# Side-chain changes in a minibinder against an antirestriction protein

A proline in a loop of the target, an antirestriction protein from Gammaproteobacteria, lay cradled between two helices of the starting 93-residue minibinder. From there the site extended across neighbouring strands and helices.

Target sequence: MITLAIRSPEELAELKGYSVQFESKIQTLNTDDCPITGIFKLFYEQNVFNVAKISDDYTGGQWKLDQGFWLLDSDQCFIVGNPNAMRNESLDAKSFSMFCSISALNILAWHYHNKGFSNLANLAIYGYHRACTQLEFENDVKVDVIRSLLD

Starting binder sequence: SSSVSPAELLERNLKYFFVMSFFFNFFPSFGMTEEEEEEKKRYGKKVKEIVKRAKKDDEFAKEVLELIRELREKRASKRTILEKVVEFAESKE

This is the structural model for those sequences.
Amino acid sequence: MITLAIRSPEELAELKGYSVQFESKIQTLNTDDCPITGIFKLFYEQNVFNVAKISDDYTGGQWKLDQGFWLLDSDQCFIVGNPNAMRNESLDAKSFSMFCSISALNILAWHYHNKGFSNLANLAIYGYHRACTQLEFENDVKVDVIRSLLD
Amino acid sequence: SSSVSPAELLERNLKYFFVMSFFFNFFPSFGMTEEEEEEKKRYGKKVKEIVKRAKKDDEFAKEVLELIRELREKRASKRTILEKVVEFAESKE
Repeated sequence: MITLAIRSPEELAELKGYSVQFESKIQTLNTDDCPITGIFKLFYEQNVFNVAKISDDYTGGQWKLDQGFWLLDSDQCFIVGNPNAMRNESLDAKSFSMFCSISALNILAWHYHNKGFSNLANLAIYGYHRACTQLEFENDVKVDVIRSLLD
Repeated sequence: SSSVSPAELLERNLKYFFVMSFFFNFFPSFGMTEEEEEEKKRYGKKVKEIVKRAKKDDEFAKEVLELIRELREKRASKRTILEKVVEFAESKE
């Protein structure tokens, strides 16, 4: 029972505020690191699609940005190899989407950090931590499996 | 403990490590240098070669999976695991 953390209306409201901030930032950010408005959102999206290719079951589809996650509109389940447990995992589309989104943010954070793009790296790190915190509030998602995959 | 062949398990493991190790850049003029792009392509090619070999050689596949398990137990990063697997495969050529 990993979701036993106490959750209050104030905490949920704060998380929604962070999601609005993050979504606004990724749409409007223009920095010396990257003078093209919206480029972070574009790389976030494209790296989500690239992580999704980890599953042979993924053949494309429609994604929507929702509360800081790219969510795949699908009724399909997705098999993902988990080297951290040496087994295959089966994820519903929402769980799969959240795994892909969190993984993409981690990839962006390391990439921008290694390039010295501090503003972009900090945004990716913020998005990553917010997404991991929000994952703990999800009731219909395989949180334990996602954590194992991310380890 | 599903009955998955060593080559199938290794293929999924290597997809995981490759995907997690590299930034995806669809605009060549942004995000990655030519050297970084070439390095990623080199690892991509090596992963495909390892999987192809593993499909023909169960013992090789099992050896690579054991290396991955050992490196995970030592808490090596995902990028380090990918690098060590490629080095191992090259030493066996």

All structures and outcomes described here were predicted by computation, and none was tested experimentally. Each candidate was made from and compared with the baseline, the best design up to that point.

## 1. p.Phe26Thr + p.Ile68Phe

With p.Phe26Thr + p.Ile68Phe, the predicted interaction lost strength against the baseline. Binder loop residue Phe26 had covered target Leu42, Phe43 and Gln46, whereas threonine reached only Gln46, adding a hydrogen bond. Binder position 68 also lost target Met86, so neither change could be blamed alone.

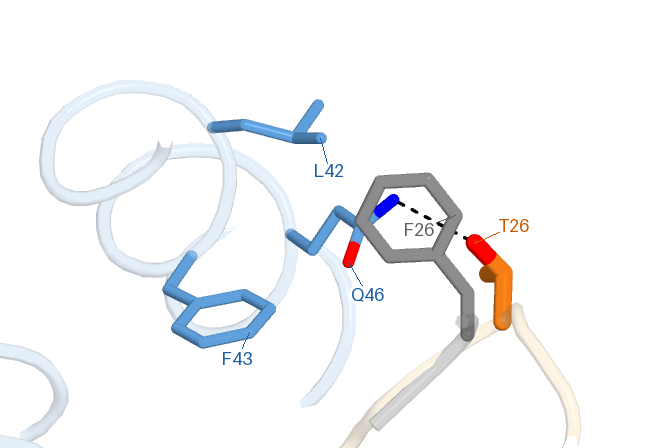
Binder p.Phe26Thr (old side chain gray, new orange) beside target Leu42, Phe43 and Gln46 (blue). In every panel, a dashed line is a polar contact in that particular model; a bond that most other predictions lack is treated as absent in the text.

## 2. p.Arg12Asp + p.Asn13Ser + p.Asn25His

The p.Arg12Asp + p.Asn13Ser + p.Asn25His candidate showed poorer predicted binding. In binder helix 1, Arg12 had lain against target strand residues Ile79 and Gly81, which the short aspartate missed. Ser13 retained target Pro83 and His25 settled against target Phe43, leaving position 12 the likeliest cause.

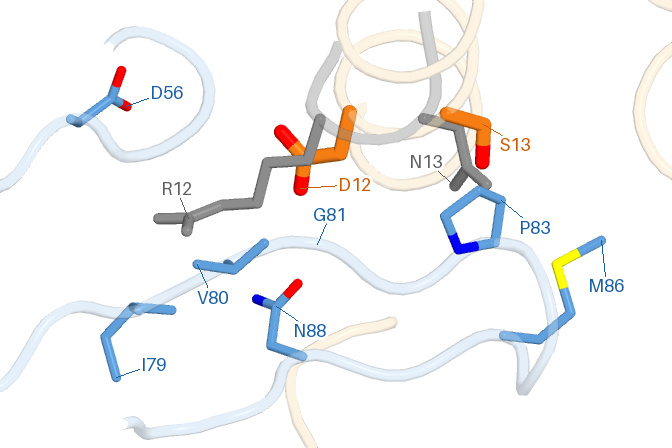
Binder p.Arg12Asp + p.Asn13Ser beside target Ile79, Gly81 and Pro83.

## 3. p.Arg12Glu + p.Asn13Asp + p.Tyr16Phe

Of the baseline and p.Arg12Glu + p.Asn13Asp + p.Tyr16Phe, the better predicted binder was by far the baseline. The candidate could not be placed reliably. It put two acids on helix 1 and removed the Tyr16 hydroxyl that had bonded to the target Leu149 backbone, either of which may have hurt.

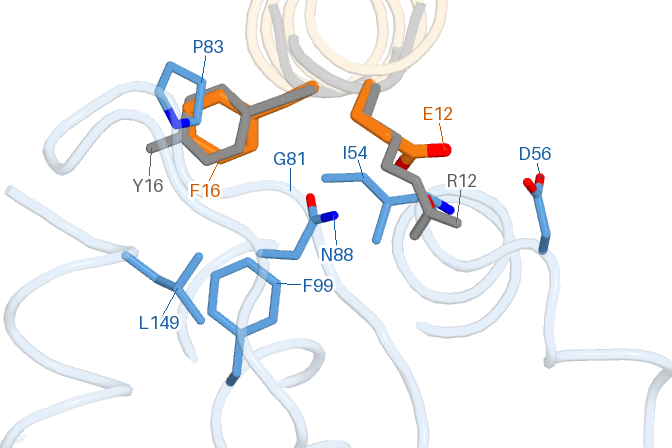
Binder p.Tyr16Phe + p.Arg12Glu, overlaid on the earlier pose, beside target Asp56, Pro83 and Leu149.

## 4. p.Asn13Glu + p.Phe24Leu

Modelled with the target, p.Asn13Glu + p.Phe24Leu appeared to bind more weakly. Glu13 kept target Pro83 and added Met86, which binder Ile68 lost, while Leu24 retained target Gln46, Asn47 and Asn50. These largely preserved contacts did not explain the decline.

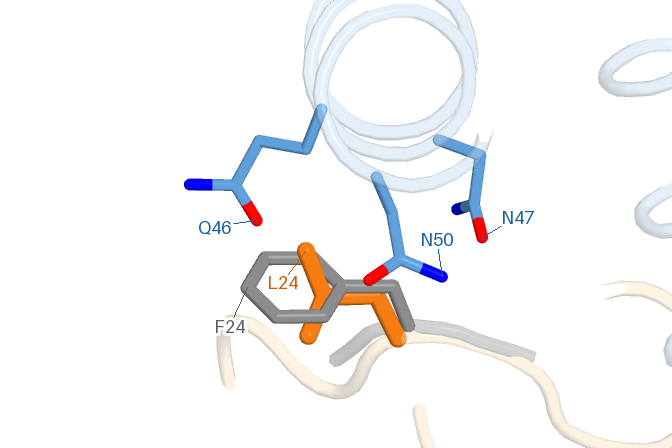
Binder p.Phe24Leu beside target Gln46, Asn47 and Asn50.

## 5. p.Arg12Glu + p.Gly31Asp + p.Lys78Tyr

With p.Arg12Glu + p.Gly31Asp + p.Lys78Tyr, the predicted interaction lost much of its strength. No dependable arrangement emerged. Previously, the binder Gly31 backbone had bonded to target His111, and binder Lys78 had grazed target Leu150 and Asp151. Repulsion between binder Glu12 and target Asp56 was one possible contributor.

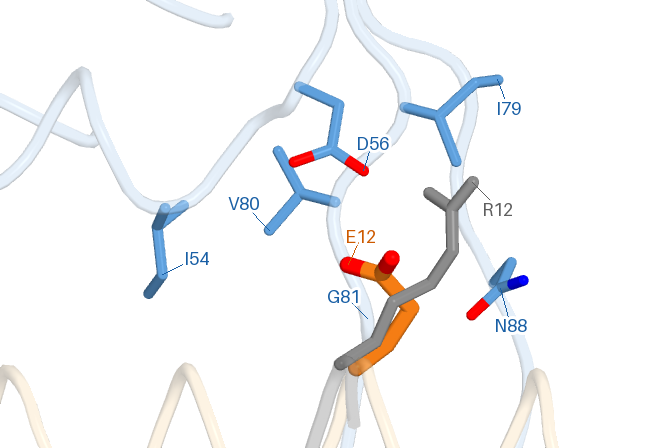
Binder p.Arg12Glu beside target Asp56, Ile79 and Gly81.

## 6. p.Arg12Ile

The p.Arg12Ile candidate showed poorer predicted binding. Isoleucine kept target Gly81 but lost Ile79, and binder Ile68 left target Met86. Since even an uncharged replacement was costly, arginine's reach or positive charge probably mattered.

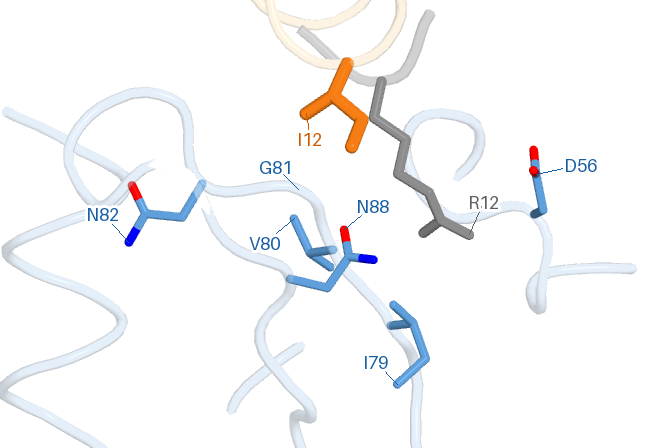
Binder p.Arg12Ile beside target Ile79 and Gly81.

## 7. p.Val4Trp + p.Tyr16Glu + p.Phe26Tyr

Between the baseline and p.Val4Trp + p.Tyr16Glu + p.Phe26Tyr, predicted binding strongly favored the baseline. Glu16 kept target Ile54 but lost Pro83 and the Leu149 bond, while Tyr26 gave up target Leu42 and Phe43. These losses apparently outweighed the new contacts of Trp4 with target Gly81, Arg87 and Asn88.

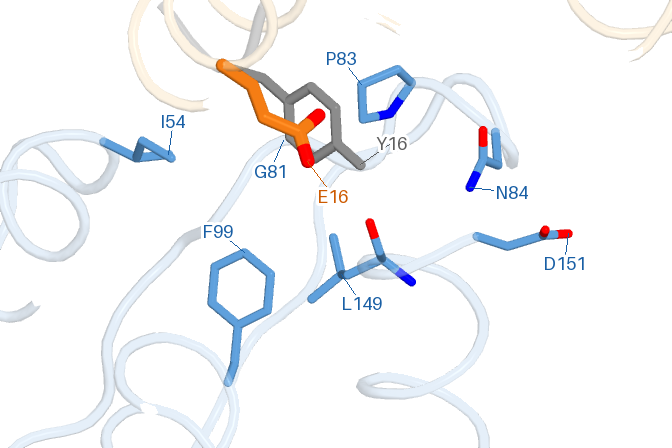
Binder p.Tyr16Glu beside target Ile54, Pro83 and Leu149.

## 8. p.Met20Asp

In the modelled complex, p.Met20Asp seemed a far weaker binder. Methionine had extended from helix 1 to target Phe99 and Ser103, whereas aspartate only brushed target Ile107. A short, charged side chain probably left this largely nonpolar pocket unfilled and paid a price for shedding water.

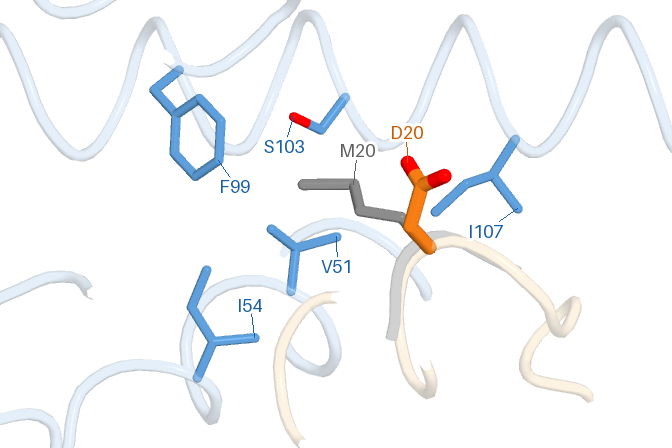
Binder p.Met20Asp beside target Phe99, Ser103 and Ile107.

## 9. p.Phe23Ser + p.Phe24Gln + p.Gly31Glu

With p.Phe23Ser + p.Phe24Gln + p.Gly31Glu, the predicted interaction roughly kept its strength, and the baseline stood. Binder Phe23 had touched target Phe43, Ile107, Leu108 and His111, but serine kept only Ile107. Backbone bonds from positions 24 and 31 to target Asn47 and His111 also disappeared, as did the salt bridge from Glu36 to target Lys115. The contacts did not explain this tolerance.

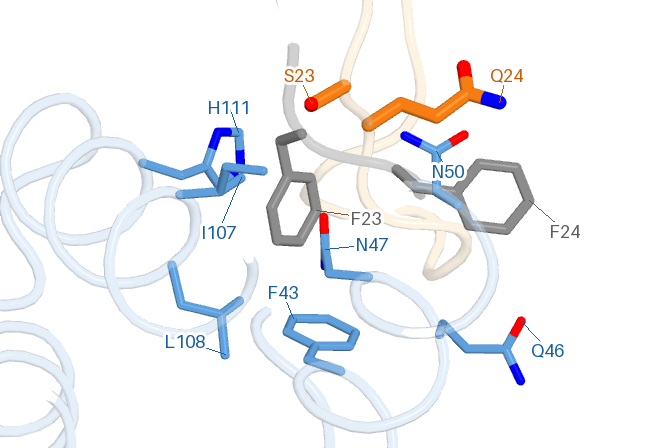
Binder p.Phe23Ser + p.Phe24Gln beside target Phe43, Asn47 and Ile107.

## 10. p.Leu9Gln

The p.Leu9Gln candidate showed better predicted binding and became the baseline. On helix 1, leucine had scarcely reached target Asn88, whereas glutamine hydrogen-bonded to it, probably giving that amide a more suitable partner. Binder Ile68 again lost target Met86, suggesting that this contact was dispensable.

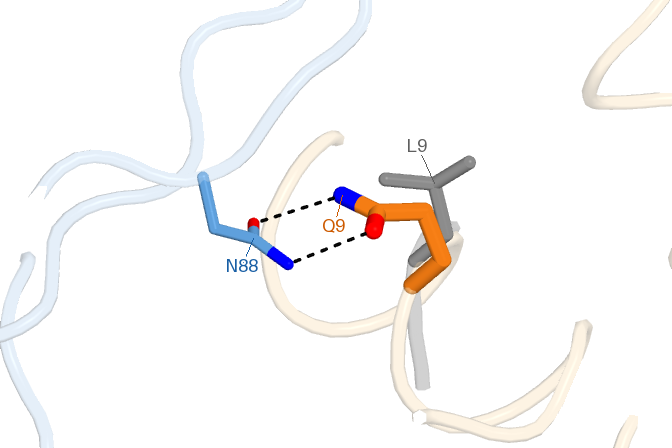
Binder p.Leu9Gln beside target Asn88.

## 11. p.Phe23Ala + p.Arg53Leu

Of the baseline and p.Phe23Ala + p.Arg53Leu, neither was predicted to bind clearly better, so the changes were dropped. Ala23 retained only target His111, and binder position 53 made no lasting contact in either form. The ring at position 23 again seemed expendable.

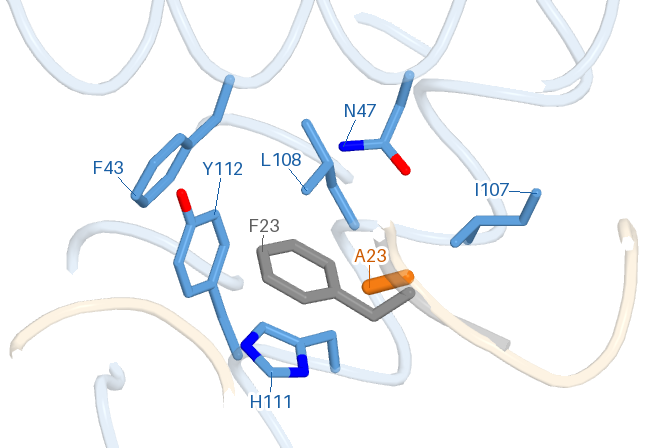
Binder p.Phe23Ala beside target Phe43, Ile107 and His111.

## 12. p.Ser29Gly + p.Ala76Leu

Modelled with the target, p.Ser29Gly + p.Ala76Leu seemed a stronger binder, and both changes were carried forward. Neither loop position steadily touched the target before or after. Binder Phe26 traded target Leu42 and Phe43 for a backbone bond to Gln46. Altered loop shape may have helped, but direct contacts offered no explanation.

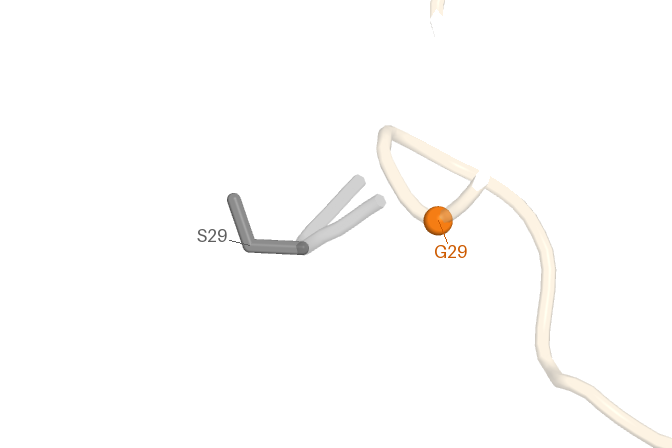
Binder p.Ser29Gly, with the old binder overlaid on the new pose and no target residue close enough to draw.

## 13. p.Arg12Tyr + p.Tyr16Thr + p.Phe22Ile

With p.Arg12Tyr + p.Tyr16Thr + p.Phe22Ile, the predicted interaction weakened sharply. Its geometry was uncertain. In the baseline, Arg12 now bonded to target Asn88, and Tyr16 to target Asn84 and Leu149, while binder Phe22 was peripheral. The helix 1 changes were therefore the likelier causes.

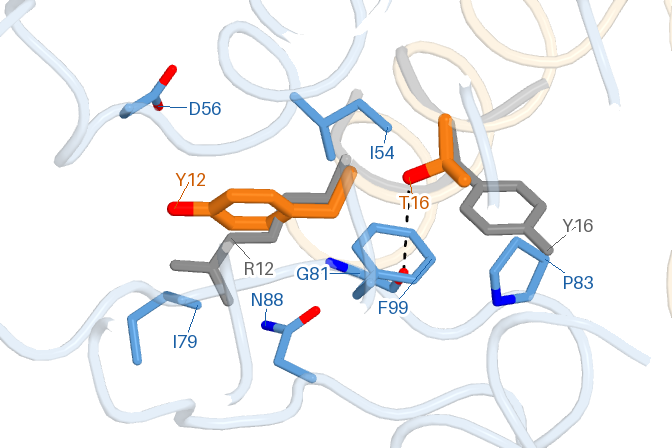
Binder p.Tyr16Thr + p.Arg12Tyr beside target Ile54, Pro83 and Asn88.

## 14. p.Phe23Ala

Alone, p.Phe23Ala showed essentially unchanged predicted binding and was not kept. Alanine touched target Ile107 and made a backbone bond to target Asn50. Binder Phe24 shifted onto target Phe43 and Leu108, perhaps substituting for the missing ring.

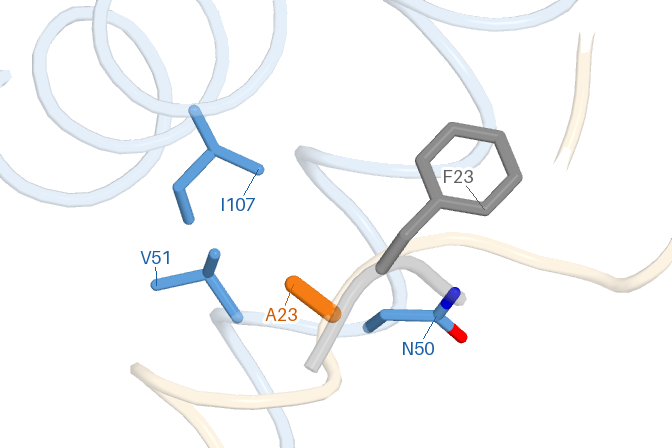
Binder p.Phe23Ala, with the old binder overlaid on the new pose, beside target Asn50, Val51 and Ile107.

## 15. p.Gln9Lys + p.Phe22Leu + p.Arg72His

Of the baseline and p.Gln9Lys + p.Phe22Leu + p.Arg72His, the baseline was much the better predicted binder. In binder helix 3, His72 kept target Asn84 but lost arginine's salt bridge to Asp151. Lys9 exchanged target Asn88 for the Met86 backbone, and binder Leu22 remained peripheral. Both lost polar pairings plausibly contributed.

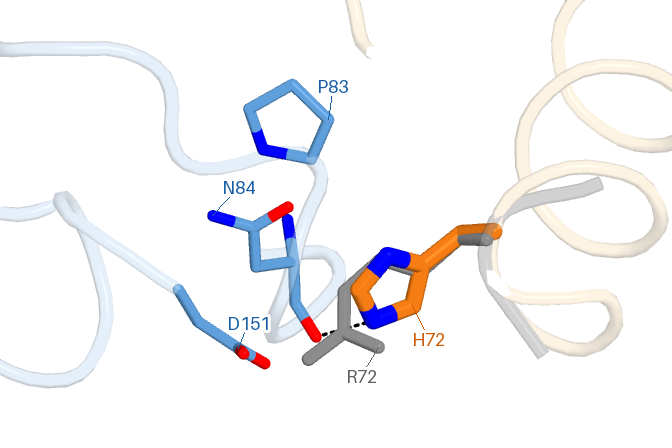
Binder p.Arg72His beside target Pro83, Asn84 and Asp151.

## 16. p.Tyr16Phe + p.Phe24Val

In the modelled complex, p.Tyr16Phe + p.Phe24Val appeared to bind more weakly. Phe16 still rested against target Ile54 and Pro83 but could not hydrogen-bond to Asn84 or Leu149. Binder Val24 preserved its predecessor's contacts, which pointed to the missing hydroxyl without proving its role.

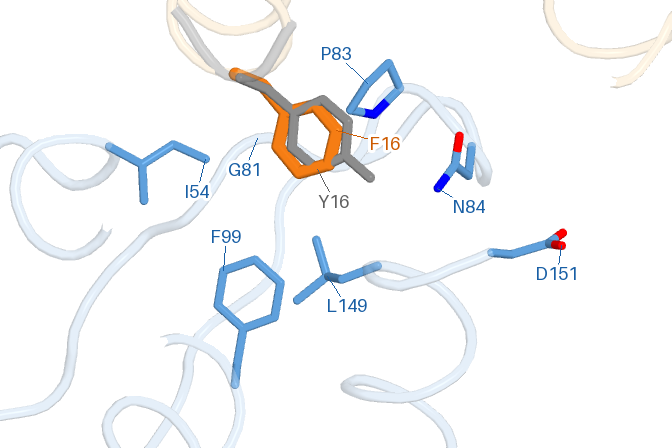
Binder p.Tyr16Phe beside target Ile54, Pro83, Asn84 and Leu149.

## 17. p.Phe23Ala + p.Phe24Val + p.Asn25Pro

With p.Phe23Ala + p.Phe24Val + p.Asn25Pro, the predicted interaction gained strength, and all three changes were kept. Pro25 sat against target Phe43 and Gln46, which asparagine had only skimmed. The Ala23 backbone bonded to target Asn50, while Val24 kept the bond to target Asn47 and reached His111. Proline may have stiffened the rearranged loop, although it was never tried alone.

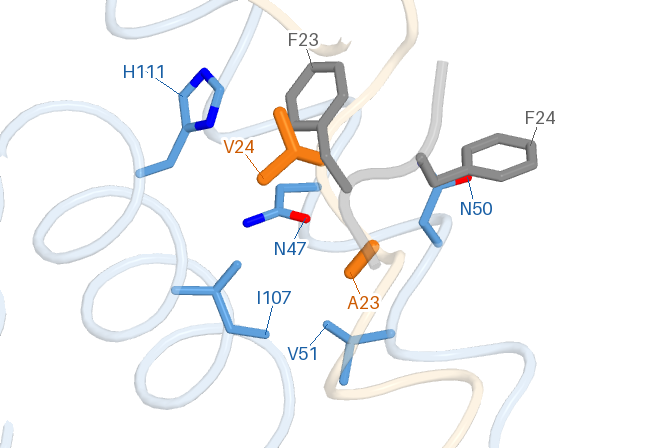
Binder p.Phe23Ala + p.Phe24Val, with the old binder overlaid on the new pose, beside target Asn47, Asn50 and His111.

## The final design and the target's preferences

Candidate 17 was the overall best, with far better predicted binding than the start and a confidently modelled interface. It carried p.Leu9Gln + p.Phe23Ala + p.Phe24Val + p.Asn25Pro + p.Ser29Gly + p.Ala76Leu.

Final binder sequence: SSSVSPAEQLERNLKYFFVMSFAVPFFPGFGMTEEEEEEKKRYGKKVKEIVKRAKKDDEFAKEVLELIRELREKRLSKRTILEKVVEFAESKE

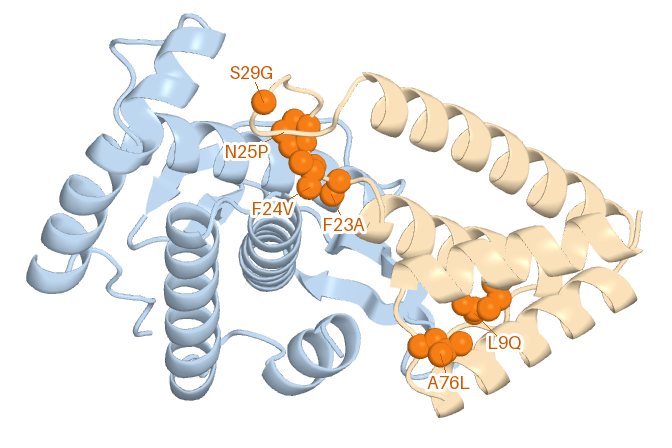
The final complex, with the target pale blue, the binder pale orange and changed side chains as orange spheres.

The predictions favored an interface anchored by binder helix 1. It called for an amide at position 9 to pair with target Asn88, arginine at 12 along target Ile79 and Asn88, and a long nonpolar side chain at 20 against target Phe99. Tyrosine suited position 16, offering a ring to target Ile54 and Pro83 and a hydroxyl to Asn84 and the Leu149 backbone. Binder Arg72 appeared to add support at target Asn84 and Asp151.

In the binder loop facing target Phe43, the predictions favored compact alanine, valine and proline together at positions 23 to 25, in a design already carrying Gly29 and Leu76. They disfavored acids at binder positions 12, 16 and 20, and every candidate that replaced Arg12 or Tyr16.